The target was an Arm DNA-binding domain-containing protein from Xanthomonas cassavae, or possibly one domain of it, and the binder was a 123-residue nanobody.

Target sequence: MGLITDAKARSLSPGGQAVPHGVITGLTLHPSPSQKGQGKWVLRYVSPATGKRRNAGLGAYPEVGIALAGKLAREMREQIAGGQDPLEVKAADHAKPKTPTFQEAAELLHAELRKL

Starting nanobody: QVQLQESGGGLVQAGGSLRLSCTASGRTFSILEMGWFRQAPGKEREFVATVMMSADTTDYADSVKGRFTISRDNAKNTVYLQMNSLKPEDTAVYYCAAQLSYTFTDDDQFRYWGQGTQVTVSS

Co-folded model of the target and the binder:
């Protein structure tokens, strides 16, 4: 019952069953529908604002690795514990001016992943 | 890009059962979660049940827990809603809905909807 390994993540069948991260409750890796060794991190949680269950995407494996996915999910769990819905924070950030530079877009995406 | 087609609605007496089906077509490989919502006349659309397409995770509205069961058959791109112990307050148009996840920035919204199928429960 431990943290998922890269060997395990890369072995998942395309379109197959999602597997837990192993450390962060509600964090799972959903295999790519077509490419072995790739997938999407999803944190499923209950919104503290509305009581509804929600799915937050934390980025693609392997670009977002196992350790980073855990860190981003933990940060989101801290927001949830503090009464904030991470996806509402992300929506508020999207209301900012639209045409960021490439560097700003990359940093904004990373910050959104940390808040999710 | 994703089309949803419901079937299985109809008229049934209270205490009876119906099974709704929803078949997805198009770019179905991107579907994260599918499920059912319903809308009674004069009311807002409300959540009924959902299932994750690559996990066994399901979720139900409190009003249907223990009576409704959602399931999926990924080989057929189909989800089912087995509705047992039906009550007149279950009368509504039932909509199949899908949420996609394989985008660079997910939003947590059901963006794809079927046409709806009428369920009428008579007392």
């Amino acid at each position: 019952m431990g943290l998922i390994t890269d060997a395990k993540a890369r072995s998942l069948s395309p379109g197959g069953q999602a597997v837990p991260h192993g450390v962060i409750t509600g964090l799972t890796l959903h295999p790519s529908p077509s490419q072995k060794g790739q997938g999407k991190w999803v944190l499923r949680y209950v919104s503290p604002a509305t009581g509804k269950r929600r799915n937050a995407g934390l980025g693609a494996y392997p670009e977002v690795g196992i350790a980073l996915a855990g860190k981003l999910a933990r940060e989101m769990r801290e927001q949830i514990a503090g009464g904030q819905d991470p996806l509402e924070v992300k929506a508020a950030d999207h209301a900012k001016p639209k045409t960021p530079t490439f560097q700003e877009a990359a940093e904004l995406l990373h910050a959104e992943l940390r808040k999710l | 890009q994703v089309q949803l087609q419901e079937s299985g609605g109809g008229l049934v007496q209270a205490g009876g059962s119906l099974r709704l089906s929803c078949t997805a077509s198009g770019r179905t490989f991107s579907i994260l979660e599918m499920g059912w919502f319903r809308q009674a006349p004069g009311k807002e659309r409300e959540f009924v049940a959902t299932v994750m397409m690559s996990a066994d995770t399901t979720d139900y509205a409190d009003s249907v827990k223990g009576r409704f069961t959602i399931s999926r058959d990924n080989a057929k791109n189909t989800v089912y809603l087995q509705m047992n112990s039906l009550k007149p307050e279950d009368t509504a148009v039932y909509y199949c809905a899908a949420q996609l996840s394989y985008t660079f920035t997910d939003d947590d919204q059901f963006r794809y909807w079927g046409q709806g199928t009428q369920v009428t429960v008579s007392s």

The site lay mostly on the target's strands, at His30, Lys40, Val42, Arg44 and the run from Lys52 to Gly57. Loop residues Gly16 to Ala18 and Pro33, and helical Leu87 and Glu88, completed it. Nothing was assayed, so all structures and effects on binding are model predictions.

Numbering is sequential along each chain and follows no antibody scheme. Every swap was made in the binder, starting from the best version so far, called the working design.

## Variant 1: position 108

With tyrosine in place of Asp108, in CDR3, predicted binding was weaker than that of the starting design. The aspartate had formed a salt bridge with target Arg54, hydrogen-bonded to the backbone of target Asn55 and rested against target Leu87. The variant could not be placed reliably, but a bulky, neutral ring cannot keep that charge pairing. The starting sequence remained the working design.

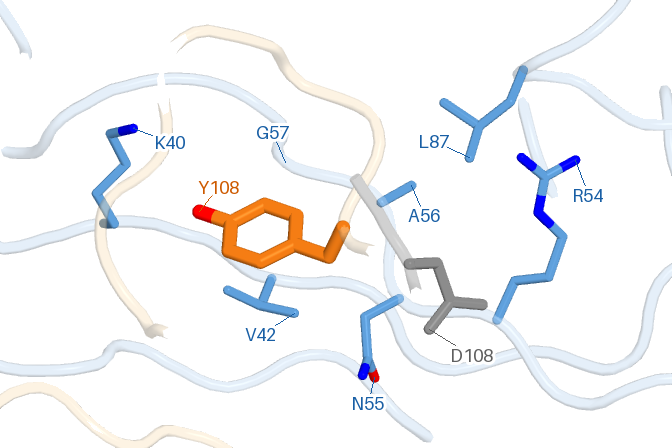
Tyrosine in place of Asp108 near target Arg54, Asn55 and Leu87, with the old side chain gray, the new one orange and target residues blue. These views use one predicted model apiece and draw its polar contacts as dashes; the description keeps to bonds found in a majority of the models.

## Variant 2: positions 33 and 104

Putting glycine in place of Glu33 (CDR1) and proline in place of Phe104 (CDR3) was predicted to compromise binding. Glu33 had made a salt bridge with target Arg44 and a hydrogen bond to target Asn55, while Phe104 had no consistent contact. No dependable complex emerged. Glycine removes the carboxylate and proline restricts the loop's backbone, so either could have been responsible. Neither was kept.

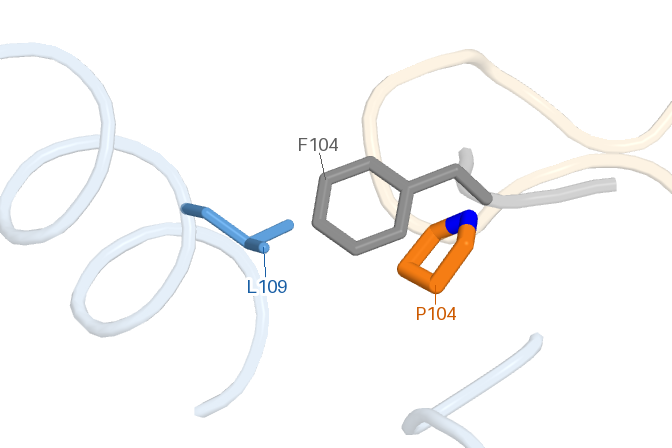
Proline in place of Phe104, overlaid on the earlier pose, with target Leu109.

## Variant 3: position 32

With isoleucine in place of Leu32, in CDR1, interaction with the target was expected to be disfavored. Leucine had nestled against target His30 and Asn55, and the variant's position was uncertain. Isoleucine is equally large but branches next to the backbone, so shape may have mattered more than hydrophobicity. Leucine stayed.

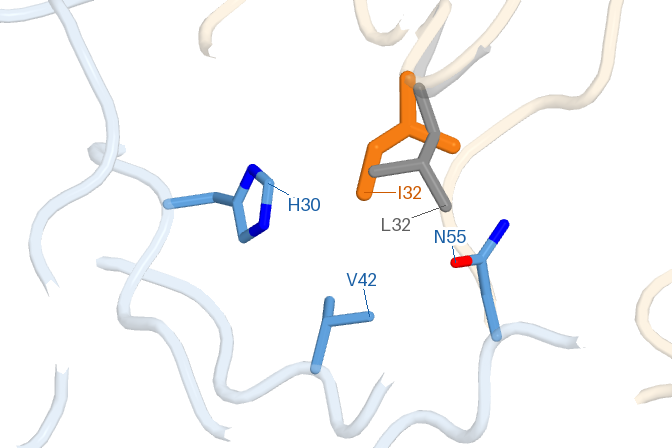
Isoleucine in place of Leu32, overlaid on the earlier pose, with target His30, Val42 and Asn55.

## Variant 4: position 105

The variant with serine in place of Thr105, in CDR3, had predicted binding on par with the working design. Threonine had made no lasting contact, and serine only grazed target Glu107 as the binder shifted. The lost methyl group apparently mattered little, and the swap was not adopted.

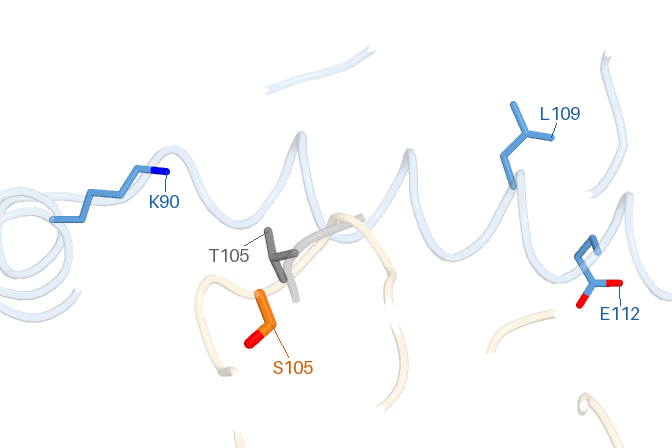
Serine in place of Thr105, with target Lys90, Leu109 and Glu112.

## Variant 5: position 102

Aspartate in place of Tyr102, in CDR3, was predicted to improve binding. Tyrosine had hydrogen-bonded to the backbone of target His30 and Pro31 and leaned on target Pro33 and Lys40. Aspartate merely brushed Lys40, the binder moved, and its Ser101 lost a backbone hydrogen bond to that lysine.

These losses do not explain a gain. An extra negative charge may have suited the basic surface, or the new placement may have fitted better overall. This became the working design.

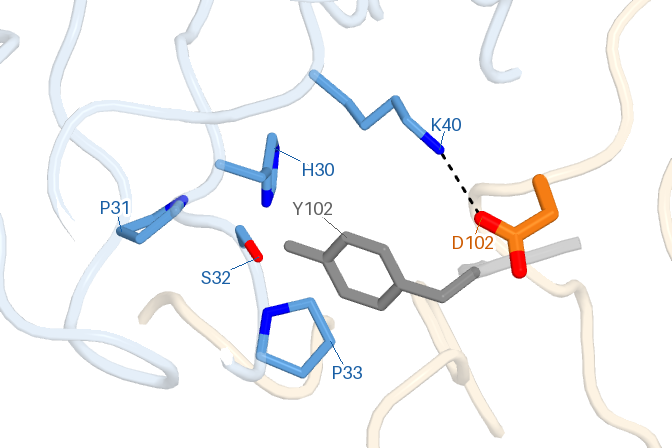
Aspartate in place of Tyr102, with target His30, Pro31, Pro33 and Lys40.

## Variant 6: position 108

With tyrosine in place of Asp108, now alongside Asp102, the modelled interaction was strongly disfavored. By this point the aspartate had only slight contact with target Arg54, yet replacing it again left no trustworthy complex. Its charge may have helped even without a close salt bridge, so it stayed.

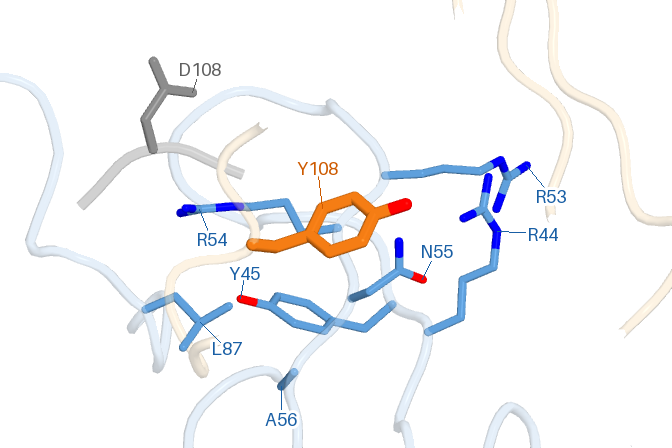
Tyrosine in place of Asp108, overlaid on the earlier pose, with target Arg53, Arg54, Asn55 and Leu87.

## Variant 7: positions 99 and 109

Glutamate in place of both Gln99 and Gln109, in CDR3, gave much weaker predicted binding. Gln99 had hydrogen-bonded to target Asn55, and Gln109 had skimmed target Arg54. The variant found no convincing placement. Glutamate cannot donate hydrogen bonds as glutamine does, which may have outweighed any attraction to the arginines, though the swaps were not tested separately. Both were dropped.

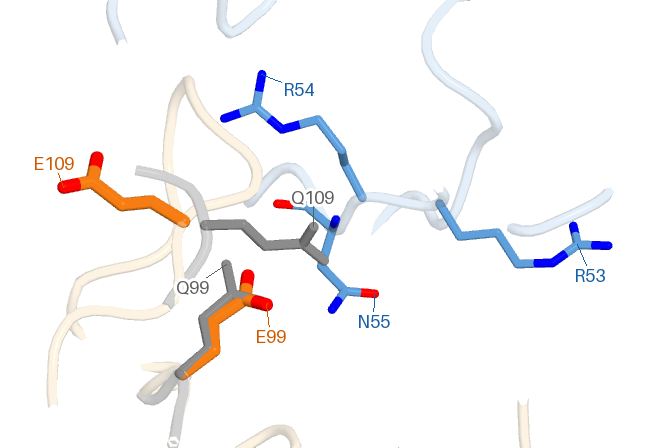
Glutamates in place of Gln99 and Gln109, overlaid on the earlier pose, with target Arg53, Arg54 and Asn55.

## Variant 8: position 32

Valine in place of Leu32 would probably compromise binding severely. Leucine now sat against target Val42 as well as His30 and Asn55, and with valine the complex was poorly defined. Like isoleucine, valine branches close to the backbone, which suggested that this patch needed leucine's bulk farther out. Leucine was retained.

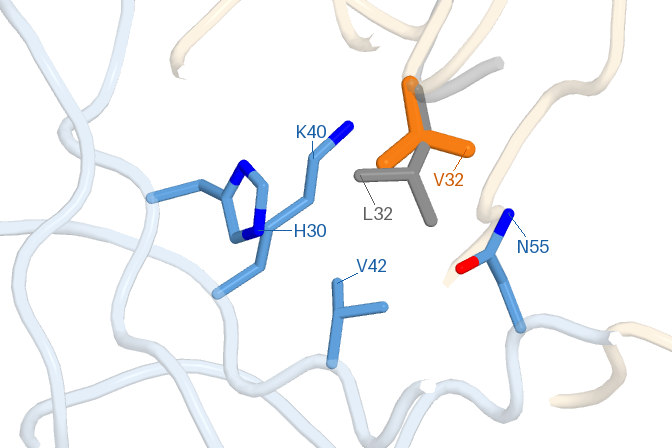
Valine in place of Leu32, with target His30, Lys40, Val42 and Asn55.

## Variant 9: position 30

With aspartate in place of Ser30, in CDR1, the computed interaction was favored. Neither residue touched the target consistently. The binder shifted and its Met52 lost contact with target Asn55, so the contacts offered no explanation. Longer-range attraction to the basic site or an altered loop shape was possible. Asp30 joined Asp102 in the working design.

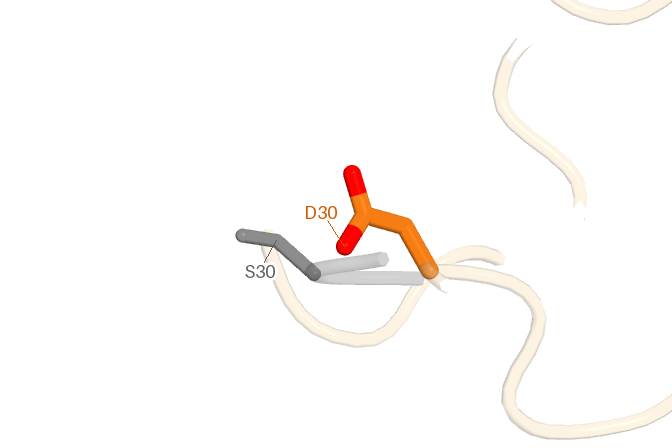
Aspartate in place of Ser30, with no target residue near enough to draw.

## Variant 10: positions 29 and 103

The variant with leucine in place of Phe29 (CDR1) and tyrosine in place of Thr103 (CDR3) was predicted to bind more strongly. Leucine lay against target Pro33 as phenylalanine had, so that nonpolar contact did not seem to need a ring. Neither threonine nor tyrosine at 103 made a lasting contact. The source of the gain was unclear and could not be assigned to either swap. Both entered the working design.

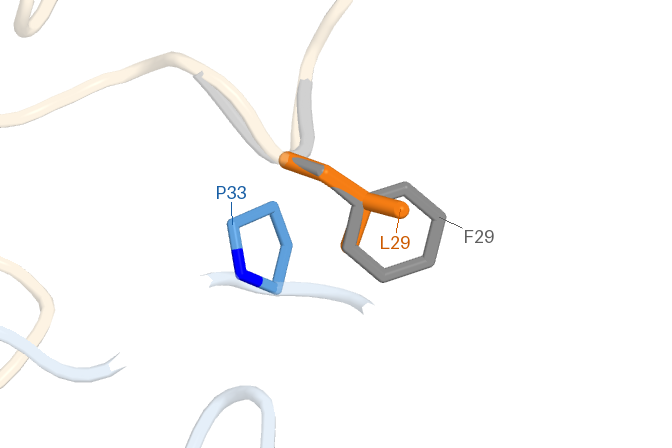
Leucine in place of Phe29 beside target Pro33, with the old binder overlaid on the new pose.

## Variant 11: position 55

Threonine in place of Ala55, in CDR2, was expected to compromise binding badly. Alanine had just reached target Gln17. Threonine also grazed target Ala18 and His30, and binder Met52 regained its contact with target Asn55. More contact was evidently no guarantee of a better fit, and the branched side chain may have crowded this edge of the site. Alanine stayed.

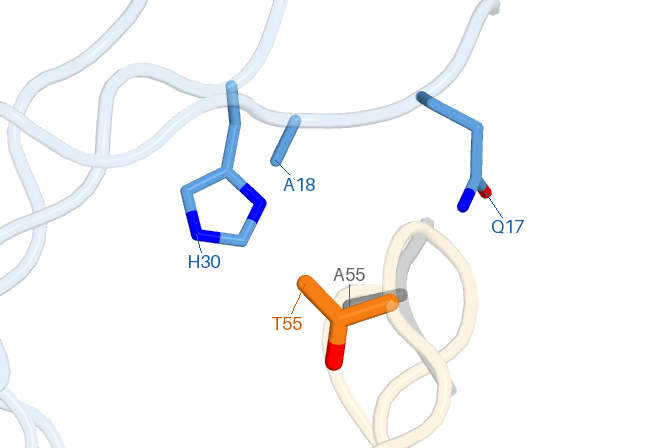
Threonine in place of Ala55, with target Gln17, Ala18 and His30.

## Variant 12: position 108

With alanine in place of Asp108, the predicted interaction was heavily disfavored. Aspartate had only brushed target Lys52, while alanine lightly met target Arg54, Asn55 and Leu87 in a shifted complex. Binder Asp106 lost its backbone hydrogen bond to Arg54, and binder Gln109 lost both its contact with Arg54 and its hydrogen bond to the Asn55 backbone.

Since a small residue also fared poorly, tyrosine's bulk was probably not the whole problem. The aspartate, which was kept, seemed to help position its neighbors.

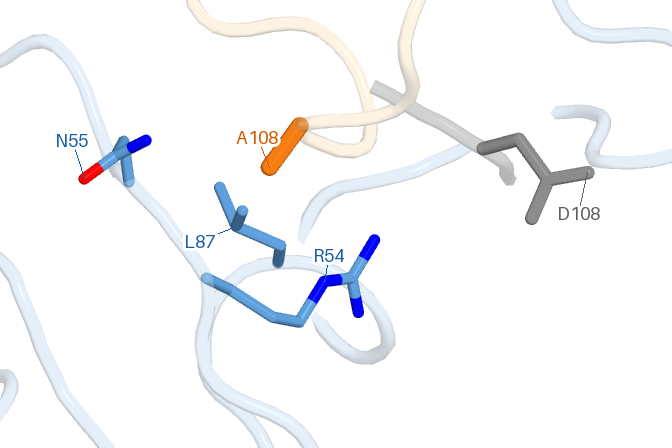
Alanine in place of Asp108 near target Arg54, Asn55 and Leu87, with the old binder overlaid on the new pose.

## Variant 13: position 101

Glutamate in place of Ser101, in CDR3, gave far weaker computed binding. Serine had made marginal contact with target Lys40. Glutamate grazed that lysine and target His30 without forming a salt bridge. The contacts did not account for so large a drop, although a long, charged side chain may have been hard to accommodate. Serine was kept.

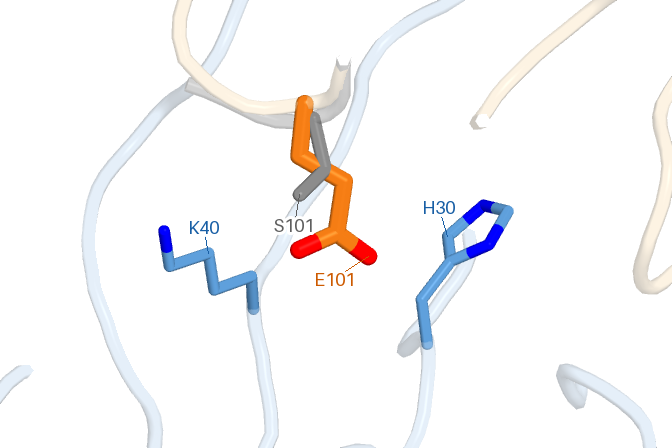
Glutamate in place of Ser101, with target His30 and Lys40.

## Variant 14: positions 56 and 110

Putting glutamate in place of Asp56 (CDR2) and asparagine in place of Phe110 (CDR3) would probably weaken binding greatly. Asp56 had only skimmed target Gln17, Phe110 had no regular target contact, and the variant could not be placed with confidence. A phenylalanine at the base of CDR3 can brace the loop, but the longer acid at 56 could not be ruled out as the cause. Neither swap was adopted.

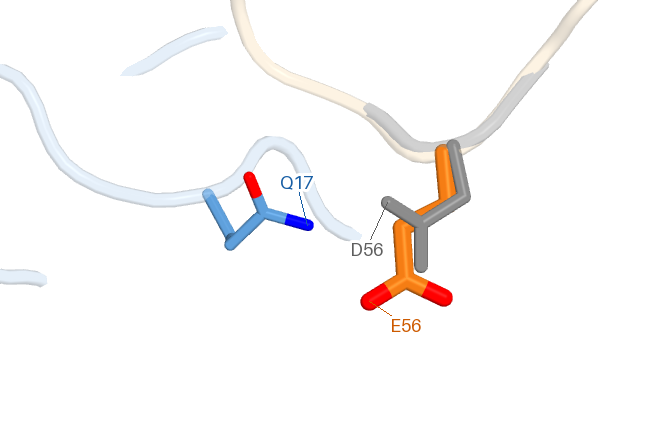
Glutamate in place of Asp56, overlaid on the earlier pose, with target Gln17.

## Variant 15: positions 54 and 55

With leucine in place of Ser54 and serine in place of Ala55, both in CDR2, the modelled interaction was sharply disfavored. The backbone of Ser54 had hydrogen-bonded to that of target Ala18, and Ala55 had brushed target Gln17. No reliable arrangement emerged. Backbone pairing requires a close approach, which either enlarged side chain might have hindered. Both were discarded.

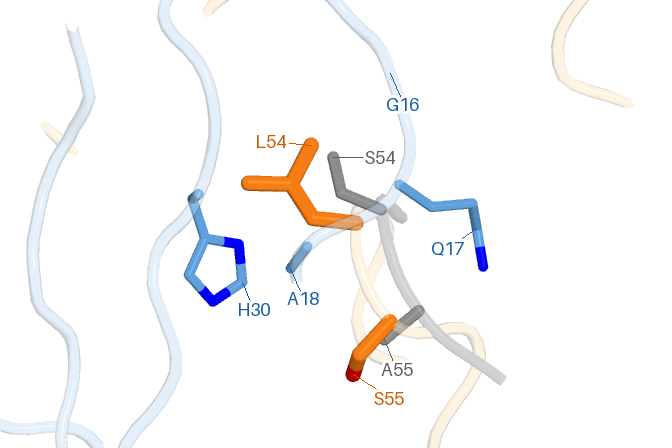
Leucine in place of Ser54 and serine in place of Ala55, overlaid on the earlier pose, with target Gln17, Ala18 and His30.

## Variant 16: position 104

The variant with valine in place of Phe104 had weaker predicted binding. The ring had by now settled across target Asn55, Ala56 and Gly57, whereas valine reached only Gly57. The binder shifted, and its Asp108 gained a salt bridge with target Arg54 and contact with target Leu87. However, binder Asp106 and Gln109 lost their hold on target Arg54 and Asn55.

A broad ring seemed to suit this stretch, where small side chains leave the strand accessible. Phenylalanine stayed.

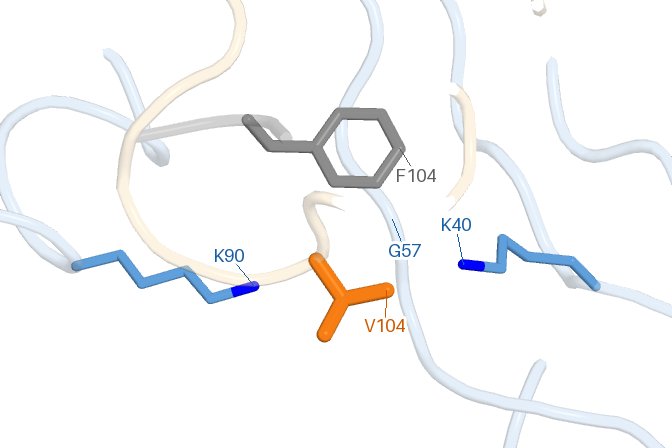
Valine in place of Phe104 near target Lys40, Gly57 and Lys90, with the old binder overlaid on the new pose.

## Variant 17: position 54

Threonine in place of Ser54 would probably leave binding about the same. It preserved the backbone pairing with target Ala18 and added a hydrogen bond to target His30. That bond may have only replaced one to water. The position tolerated an extra methyl group, but the working design kept serine.

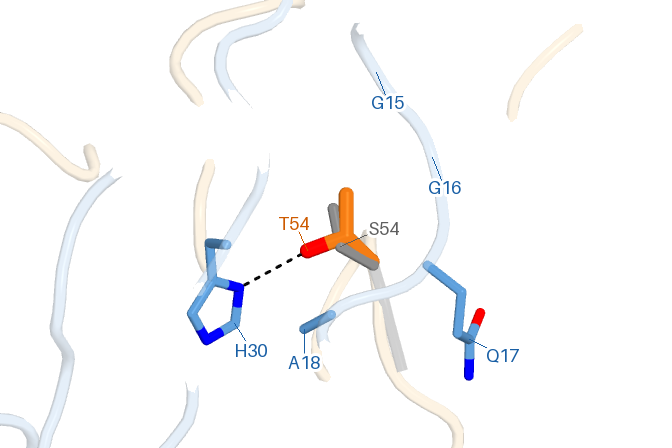
Threonine in place of Ser54, with target Gln17, Ala18 and His30.

## Variant 18: position 108

With valine in place of Asp108, interaction was predicted to be strongly disfavored. The slight contact with target Lys52 disappeared, and valine found no steady partner. As with alanine, the binder moved, breaking the hydrogen bonds from its Asp106 to target Arg54 and from its Gln109 to target Asn55. This again suggested a supporting role for the carboxylate, which stayed.

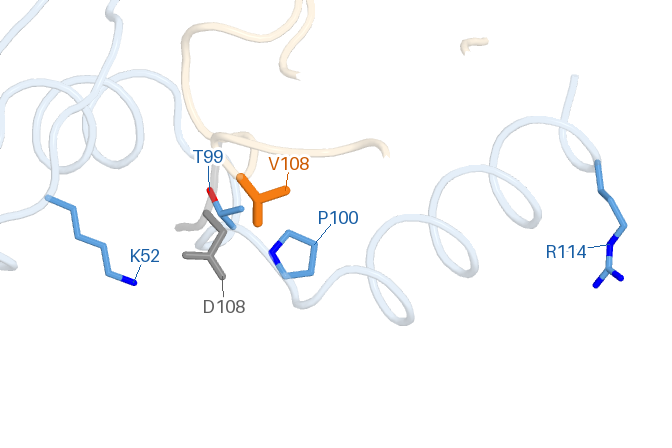
Valine in place of Asp108, with target Lys52, Thr99, Pro100 and Arg114.

## Variant 19: position 33

Aspartate in place of Glu33 gave much weaker predicted binding. Glutamate had linked target Arg44 and Asn55 through a salt bridge and a hydrogen bond, and the variant had no credible placement. Aspartate keeps the charge but is one methylene shorter, so reach probably mattered, consistent with the earlier glycine-containing variant. Glutamate was retained.

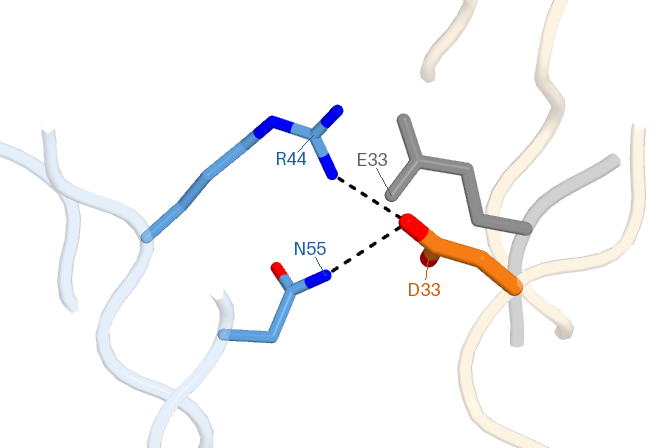
Aspartate in place of Glu33, overlaid on the earlier pose, with target Arg44 and Asn55.

## The resulting design

The best design was variant 10, carrying leucine in place of Phe29, aspartate in place of Ser30 and Tyr102, and tyrosine in place of Thr103. Its predicted binding was far better than the start's, and its interface was modelled with confidence.

Final nanobody: QVQLQESGGGLVQAGGSLRLSCTASGRTLDILEMGWFRQAPGKEREFVATVMMSADTTDYADSVKGRFTISRDNAKNTVYLQMNSLKPEDTAVYYCAAQLSDYFTDDDQFRYWGQGTQVTVSS

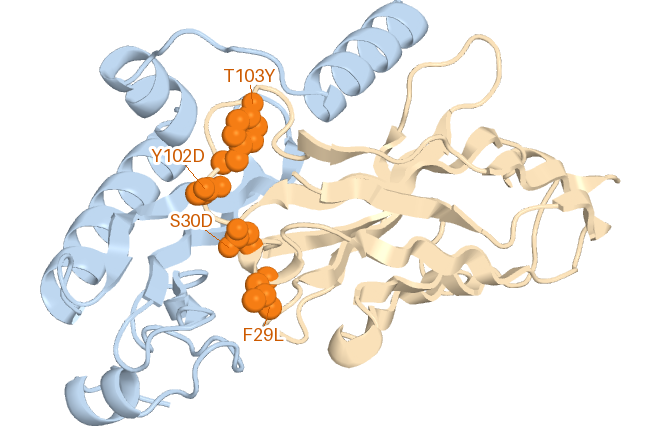
The final complex, with the target pale blue, the binder pale orange and the side chains that differ from the start as orange spheres.

## What the predictions favored

The predictions favored a binder centered on target Asn55. In CDR1, that meant leucine at 32 against target His30, Val42 and Asn55, and glutamate at 33 to reach target Arg44 and Asn55. A nonpolar residue at 29 covered target Pro33.

In CDR3, they favored phenylalanine at 104 across target Asn55 to Gly57, and aspartate at 108 despite its slight direct contact. Binder Gln99, Asp106 and Gln109 supplied hydrogen bonds to target Arg54 and Asn55, though none was changed on its own.

In CDR2, serine or threonine at 54 preserved the backbone pairing with target Ala18, and alanine was preferred at 55. Binder Met52 and Thr57 lay against target Arg44, and binder Asp59 formed a salt bridge with target Arg53. Those were never varied, nor was binder Asp107, which sat near the like-charged target Glu88.

Added negative charge was favored only selectively: aspartate at 30 and 102 improved predicted binding, while glutamate at 101, or at 99 and 109 together, worsened it. The predictions also argued against branching near the backbone at 32 or 55, shortening the acid at 33, giving up the ring at 104 and removing the carboxylate at 108.